User: What is the target, and where does the binder sit on it?

Advisor: The target is an alpha/beta hydrolase from Actinomycetes. The site combines short helices with loops rich in aromatic residues. All structures and outcomes here are computed, with each change judged from a predicted interface rather than measured.

User: The binder is a nanobody, and numbering runs sequentially along each chain.

Target: MAATDLGEGEGAGDLVERWGGEAGLSDVLAAHSNAGYLAPLVRETAGLDVPLVAMGAALPPAEGRYALAPPALRDMIAALADADGLLPPWTRWWPSGSLDDVVPADRLTELDAACPRLPVAYVDETFEAPKGWASRPSAYLAFGQTYAEEIEAARSWGWPVRVLDGAHLHHLHAPDEVAAAVIAVATPFVP

Starting binder: EVQLVESGGGLVQAGGFLRLSCELRGSISSTATVAWFRQAPGKEREFVAGMDSKGHYLEFVKGRFTISRDNAKSTVYLQMSSLKPEDTAIYFCARPVGDDLPSIFYGKLYWGRGTQVTVSS

Modelled complex:
């Protein structure tokens, strides 16, 4: 699951239900970036008994209510919404050319075409962390230290953690390495 | 241990201007990505402006605050104009571990100690 999978006009609650249906056919629930905030909810709502692999991803707290975006990001992107409350695609949240060193050139065009225009309300929604979610089988695959606090949290919860070199979207740069790492961290949990 | 040193804060009348400096010290690259945040009393820190190594920038307070850099001096500046009392805050510079504009928001930041800006009416 990735943040770029959100359909146009689809709110966070709708995405949780859709991904829950899709995840029911998998041995592992994998989540990247902002999808990490939704993955425990998807697993709970769909009644899934599968390991979670968070890949360079945000993590909910172990308990309590939370929002899908850090306050600083929420404030910055809210100003980008159009009159209908739709954000531009994620690739256009940033100045032109600034992603050239973050995303491989051949992938940037594909990513730009795939990124939906999210309602700004999506980043305002709050959710209750499912009870005991962090104690269920889970693993963290990190891309560098961008999510250093999440790495620390995952370790404190006893999760297997593997750190790969790379930027936030490392899976676009080295997909085979990432796939192998997902398999490696998930293997202890898969029958 | 990242060392970011802010300076240039002070007391200024509404409508005035200040230039804040953020010096990148130690082993930090002179071209490192840097952002400015501010925190008013009782409020959360908020993003003000950021600039990457190639000069791409984001400015939240459009038309009044401009970010710039002098790589030879390892210094990033925040030029503040048309100051208002609501701009009163501690201004912090920060450096993301990821060293790109998205990493200003998605990950760990190293923070300076901050410099106080007070705008009187």
């Amino acid at each position: 699951m990735a943040a770029t999978d959100l359909g146009e006009g689809e709110g966070a609650g709708d995405l949780v239900e859709r991904w829950g249906g899709e995840a029911g056919l998998s041995d592992v629930l994998a989540a990247h970036s902002n999808a990490g905030y939704l993955a425990p909810l998807v697993r709970e709502t769909a009644g899934l008994d599968v390991p979670l692999v968070a890949m360079g991803a945000a993590l909910p707290p172990a308990e309590g209510r939370y929002a899908l975006a850090p306050p600083a990001l929420r404030d910055m992107i809210a100003a980008l919404a159009d009159a209908d409350g739709l954000l531009p695609p994620w690739t256009r949240w940033w100045p032109s050319g600034s992603l050239d060193d973050v995303v491989p050139a051949d992938r940037l065009t594909e990513l730009d075409a795939a990124c939906p225009r999210l309602p700004v309300a999506y980043v305002d929604e709050t959710f209750e962390a499912p009870k005991g979610w962090a104690s269920r089988p889970s693993a963290y695959l990190a891309f560098g230290q961008t999510y250093a606090e999440e790495i620390e949290a995952a370790r404190s919860w006893g999760w297997p953690v593997r750190v790969l070199d790379g930027a936030h979207l490392h899976h676009l740069h080295a997909p085979d390495e990432v796939a192998a790492a997902v398999i490696a961290v998930a293997t202890p949990f898969v029958p | 241990e990242v060392q970011l040193v802010e300076s240039g804060g002070g007391l200024v009348q509404a409508g005035g201007f200040l230039r804040l400096s953020c010096e990148l010290r130690g082993s930090i690259s002179s071209t490192a990505t840097v952002a400015w945040f501010r925190q008013a009393p009782g409020k959360e820190r908020e993003f003000v402006a950021g600039m990457d190594s190639k000069g791409h920038y984001l400015e939240f307070v459009k038309g009044r605050f401009t970010i710039s850099r002098d790589n030879a001096k390892s210094t990033v500046y925040l030029q503040m104009s048309s100051l208002k009392p609501e701009d009163t805050a501690i201004y912090f510079c920060a450096r993301p571990v990821g060293d790109d504009l998205p990493s200003i928001f998605y990950g760990k930041l190293y923070w300076g100690r901050g410099t106080q800006v007070t705008v009187s009416s």

The starting binder is our reference, the best design so far. Its Y57, in CDR2, only grazes target P95. Does Y57L improve predicted binding?

Advisor: No, it's roughly neutral. Leucine also just brushes P95, suggesting that the ring contributes little.

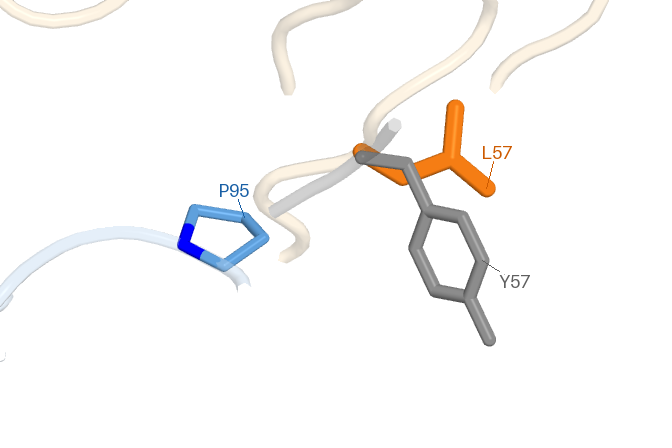
Y57L beside target P95, with the old side chain gray, the new one orange and target residues blue. Throughout, dashed lines are the polar contacts of just the one model drawn; the discussion ignores those that don't recur across predictions.

User: Binder G107, in CDR3, lightly touches target T146. After G107D, how well is the nanobody expected to bind?

Advisor: Probably about as well as before. Aspartate meets T146 and hydrogen-bonds to the backbone of target Y147, but binder K108 loses its backbone hydrogen bond with T146. The gain and loss may cancel.

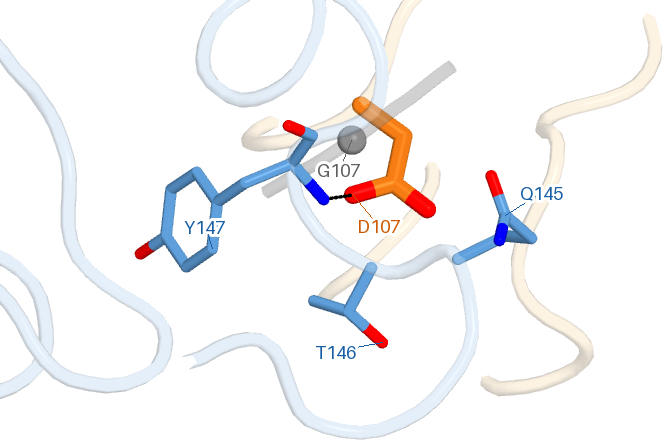
G107D with target Q145, T146 and Y147.

User: Binder Y106, in CDR3, lies against target L73, W94 and Y147 and hydrogen-bonds to W90. What's Y106H likely to do to binding?

Advisor: Likely nothing. Histidine keeps only the Y147 contact, so tyrosine's other interactions may be worth less than they appear.

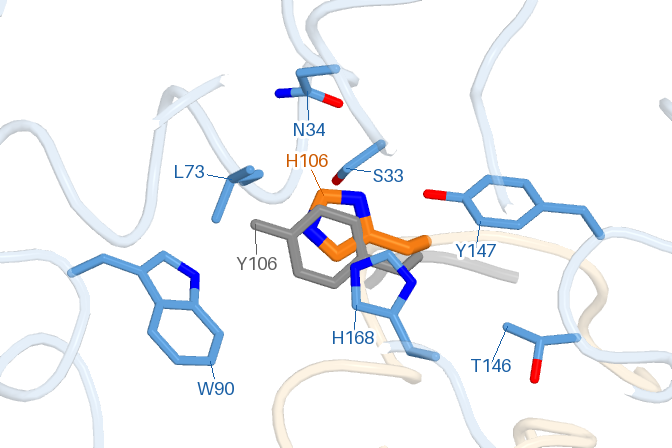
Y106H with target L73, W90, Y147 and H168.

User: Binder L58, in CDR2, rests on target W94 and P95. With L58V, does the modelled binder hold on any differently?

Advisor: Not really; same as before. Valine keeps P95 and exchanges W94 for target M76, plausibly an even hydrophobic trade.

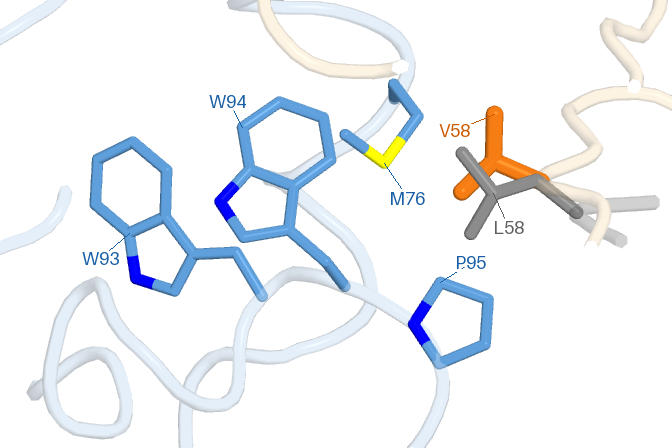
L58V with target M76, W94 and P95.

User: Does L58M, replacing that same leucine on W94 and P95, compromise predicted recognition?

Advisor: No, predicted recognition improves, and this becomes the reference. Methionine keeps both contacts and adds M76, which binder F47 no longer touches. Its long, flexible chain probably lets it span the hydrophobic patch.

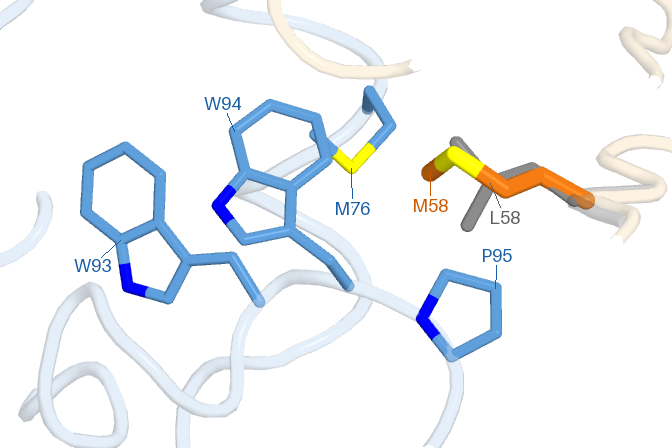
L58M with target M76, W94 and P95.

User: Binder Y106 now contacts target L73 and W94 and hydrogen-bonds to W90. What happens to binding if we go with Y106I?

Advisor: It's predicted to improve, so the change joins the reference. Isoleucine gives up those interactions and settles against target H168. A compact nonpolar group may fit better than either ring, though contacts alone don't explain the gain.

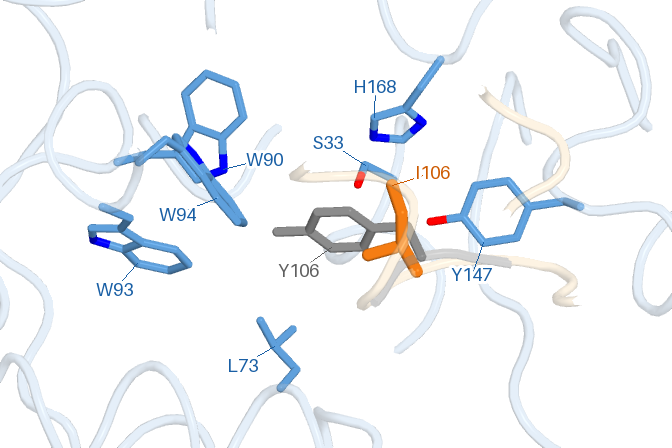
Y106I with target L73, W90, W94 and H168.

User: Binder V97, in CDR3, touches target Q145 and T146. Does V97I strengthen modelled binding?

Advisor: No, it's roughly neutral. Isoleucine meets the same polar residues, and its extra carbon apparently finds nothing useful to fill.

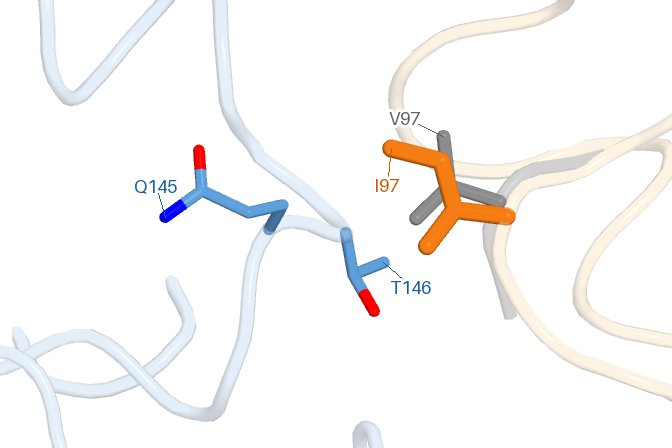
V97I with target Q145 and T146.

User: Binder M58 spans target M76, W94 and P95. How well should we expect M58W to bind?

Advisor: Probably far less well than the reference. Tryptophan keeps these partners and adds target W93, but binder P102 loses target W90. The bulky ring may push CDR3 out of position, despite a new salt bridge from binder K108 to target E149.

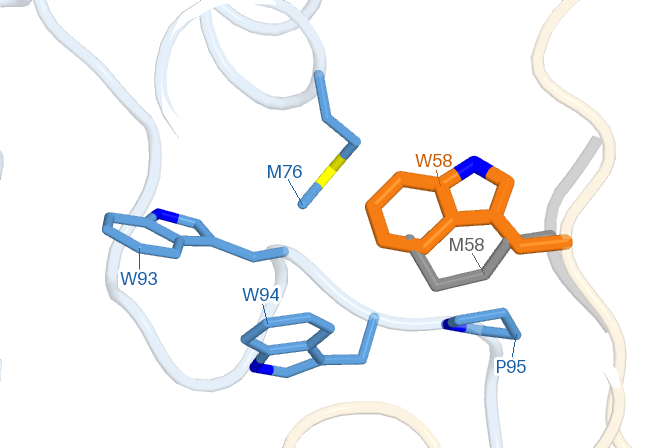
M58W with target M76, W93, W94 and P95.

User: Binder D100, in CDR3, sits against target V102. What's D100F likely to do to binding?

Advisor: Likely diminish it sharply. The variant has no reliably predicted placement, so its contacts can't be read. The ring may be too large, or the loop may need aspartate's polar group.

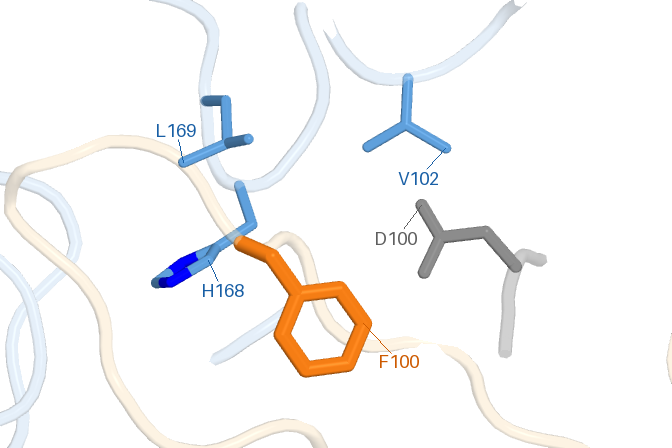
D100F laid onto the reference pose, with target V102, H168 and L169.

User: Binder G107 now skims target T146 and Y147. If we swap in G107Y, does the predicted hold change?

Advisor: Yes, it's predicted to lose much of its hold, and again the pose is uncertain. Since aspartate is tolerated here, tyrosine's bulk is a likelier cause than the loss of glycine.

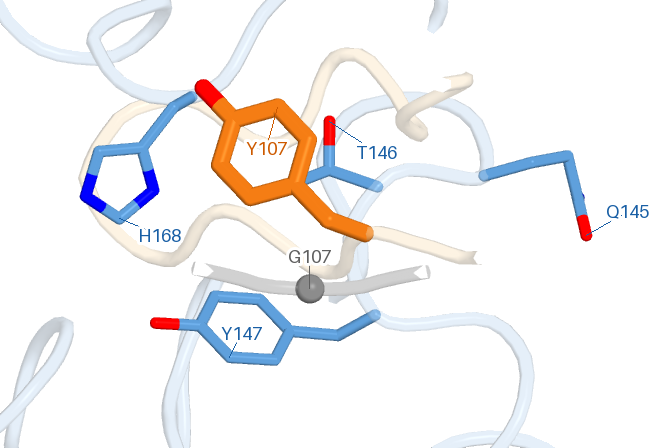
G107Y laid onto the reference pose, with target T146, Y147 and H168.

User: Binder P102, in CDR3, nestles against target W90, W94 and L99. Is P102I expected to compromise recognition?

Advisor: No, predicted recognition improves, making this the reference. Isoleucine keeps the same partners, perhaps filling their hydrophobic hollow better or relaxing the loop. Elsewhere, binder F37 meets target A72, binder E44 forms a salt bridge with target R74, and binder H56 hydrogen-bonds to the backbone of target G97.

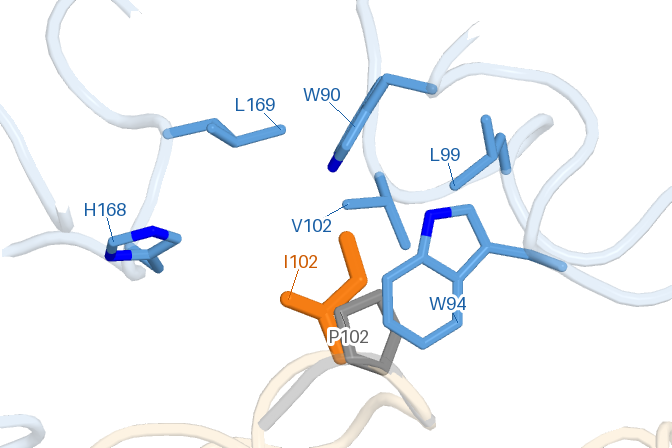
P102I with target W90, W94 and L99.

User: Binder F105, in CDR3, covers target A72, L73, M76 and W94. What happens to modelled binding with F105V?

Advisor: Predicted binding gets weaker. Valine reaches the same residues but probably fills the space less fully. In the framework, E44 loses target P71 and R74, and F60 loses target D75.

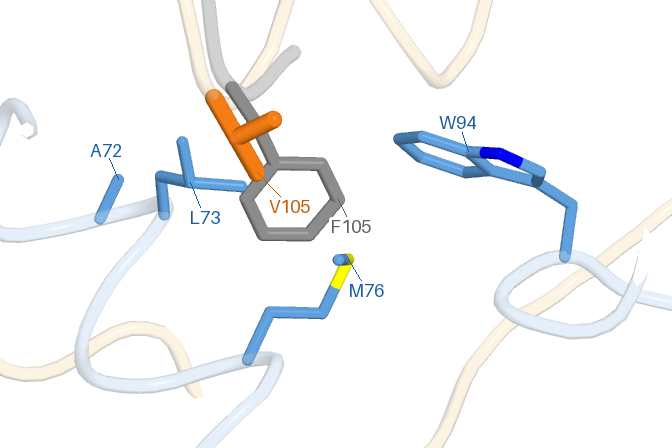
F105V with target A72, L73, M76 and W94.

User: Back to binder D100, which leans on target V102. Does D100G improve predicted binding?

Advisor: No, it's predicted to make binding worse. Glycine makes no consistent target contact, and binder E44 and F60 lose the same partners as with F105V. Aspartate may help hold CDR3 in shape, which would also fit the phenylalanine result.

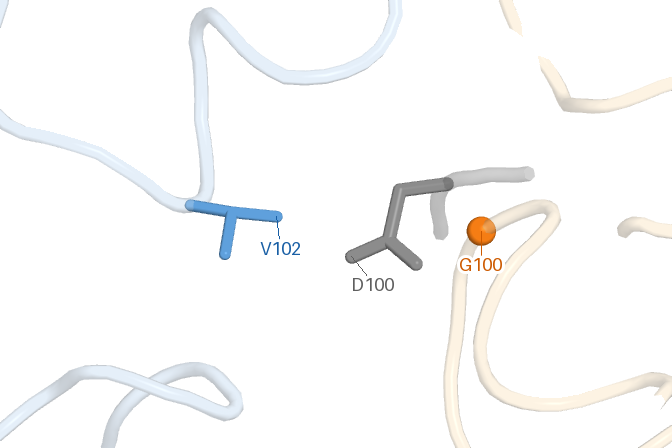
D100G with target V102.

User: Binder M58 still bridges target M76, W94 and P95. After M58D, how well is the nanobody expected to bind?

Advisor: Probably much less well than before. Aspartate retains only P95, and binder F60 loses target A79. A short, charged side chain likely leaves this nonpolar patch unfilled and is costly to strip of water.

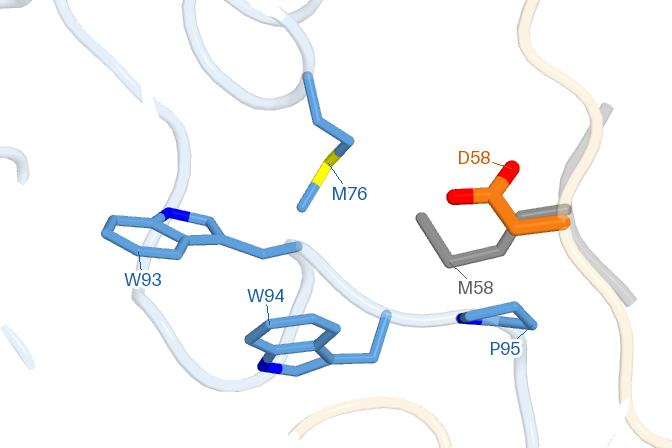
M58D with target M76, W94 and P95.

User: Binder Y57 remains at the fringe of target P95. What's Y57H likely to do to binding?

Advisor: Likely nothing. Histidine makes the same glancing contact, so a smaller, polar ring seems to serve equally well.

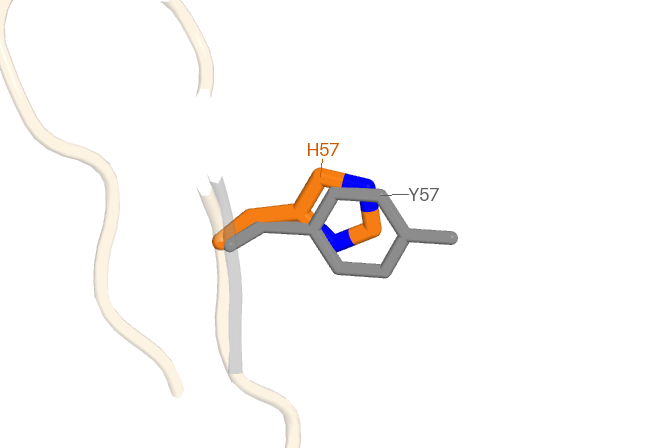
Y57H, with no target residue close enough to draw.

User: And with Y57F, at that same light contact with P95, does the modelled binder hold on any differently?

Advisor: Not really; same as before. Phenylalanine still only brushes P95, so the hydroxyl appears dispensable.

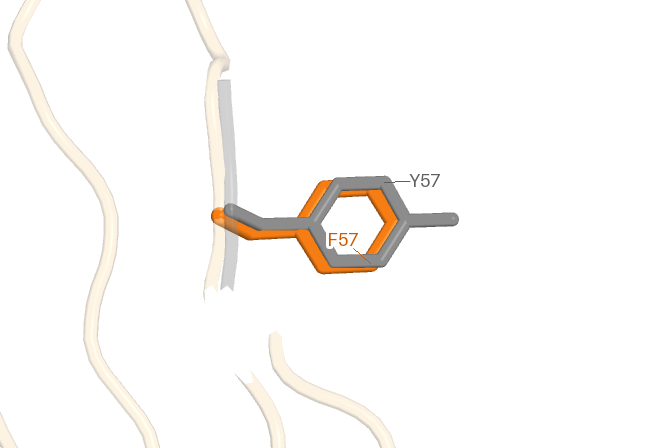
Y57F, with no target residue close enough to draw.

User: Which design is best overall?

Advisor: The one carrying L58M, P102I and Y106I. It's predicted to bind far better than the start, with a confidently modelled interface.

Final binder: EVQLVESGGGLVQAGGFLRLSCELRGSISSTATVAWFRQAPGKEREFVAGMDSKGHYMEFVKGRFTISRDNAKSTVYLQMSSLKPEDTAIYFCARPVGDDLISIFIGKLYWGRGTQVTVSS

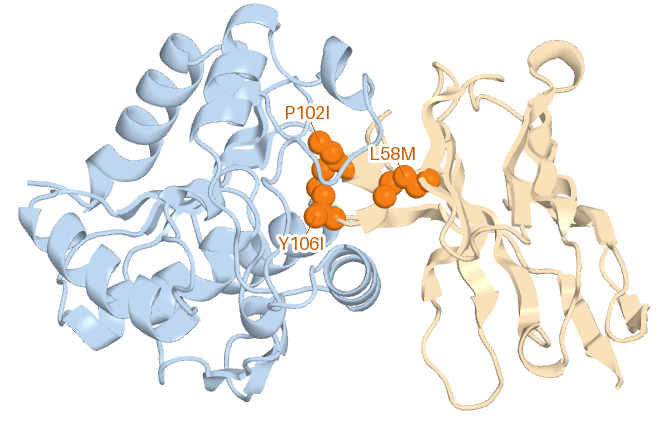
The final complex, with the target pale blue, the binder pale orange and side chains that differ from the start as orange spheres.

User: What does this target want from a binder?

Advisor: The predictions favor well-fitted hydrophobic side chains around target W94. That means flexible methionine at binder 58 across M76, W94 and P95, isoleucine at 102 against W90, W94 and L99, and phenylalanine at 105 over A72, L73, M76 and W94. At binder 106, they prefer isoleucine, beside target Y147 and H168, to tyrosine or histidine.

Around this core, they favor keeping binder D100 and a small residue at 107. Salt bridges from binder E44 and K54 to target R74 and D101, and the backbone bond from binder K108 to target T146, also feature in the best model, though no trial changes those residues. Binder 57 and 97 tolerate the changes tried.

The predictions argue against tryptophan or aspartate at 58, phenylalanine or glycine at 100, valine at 105 and tyrosine at 107. Fit appears to matter more than simply touching additional residues.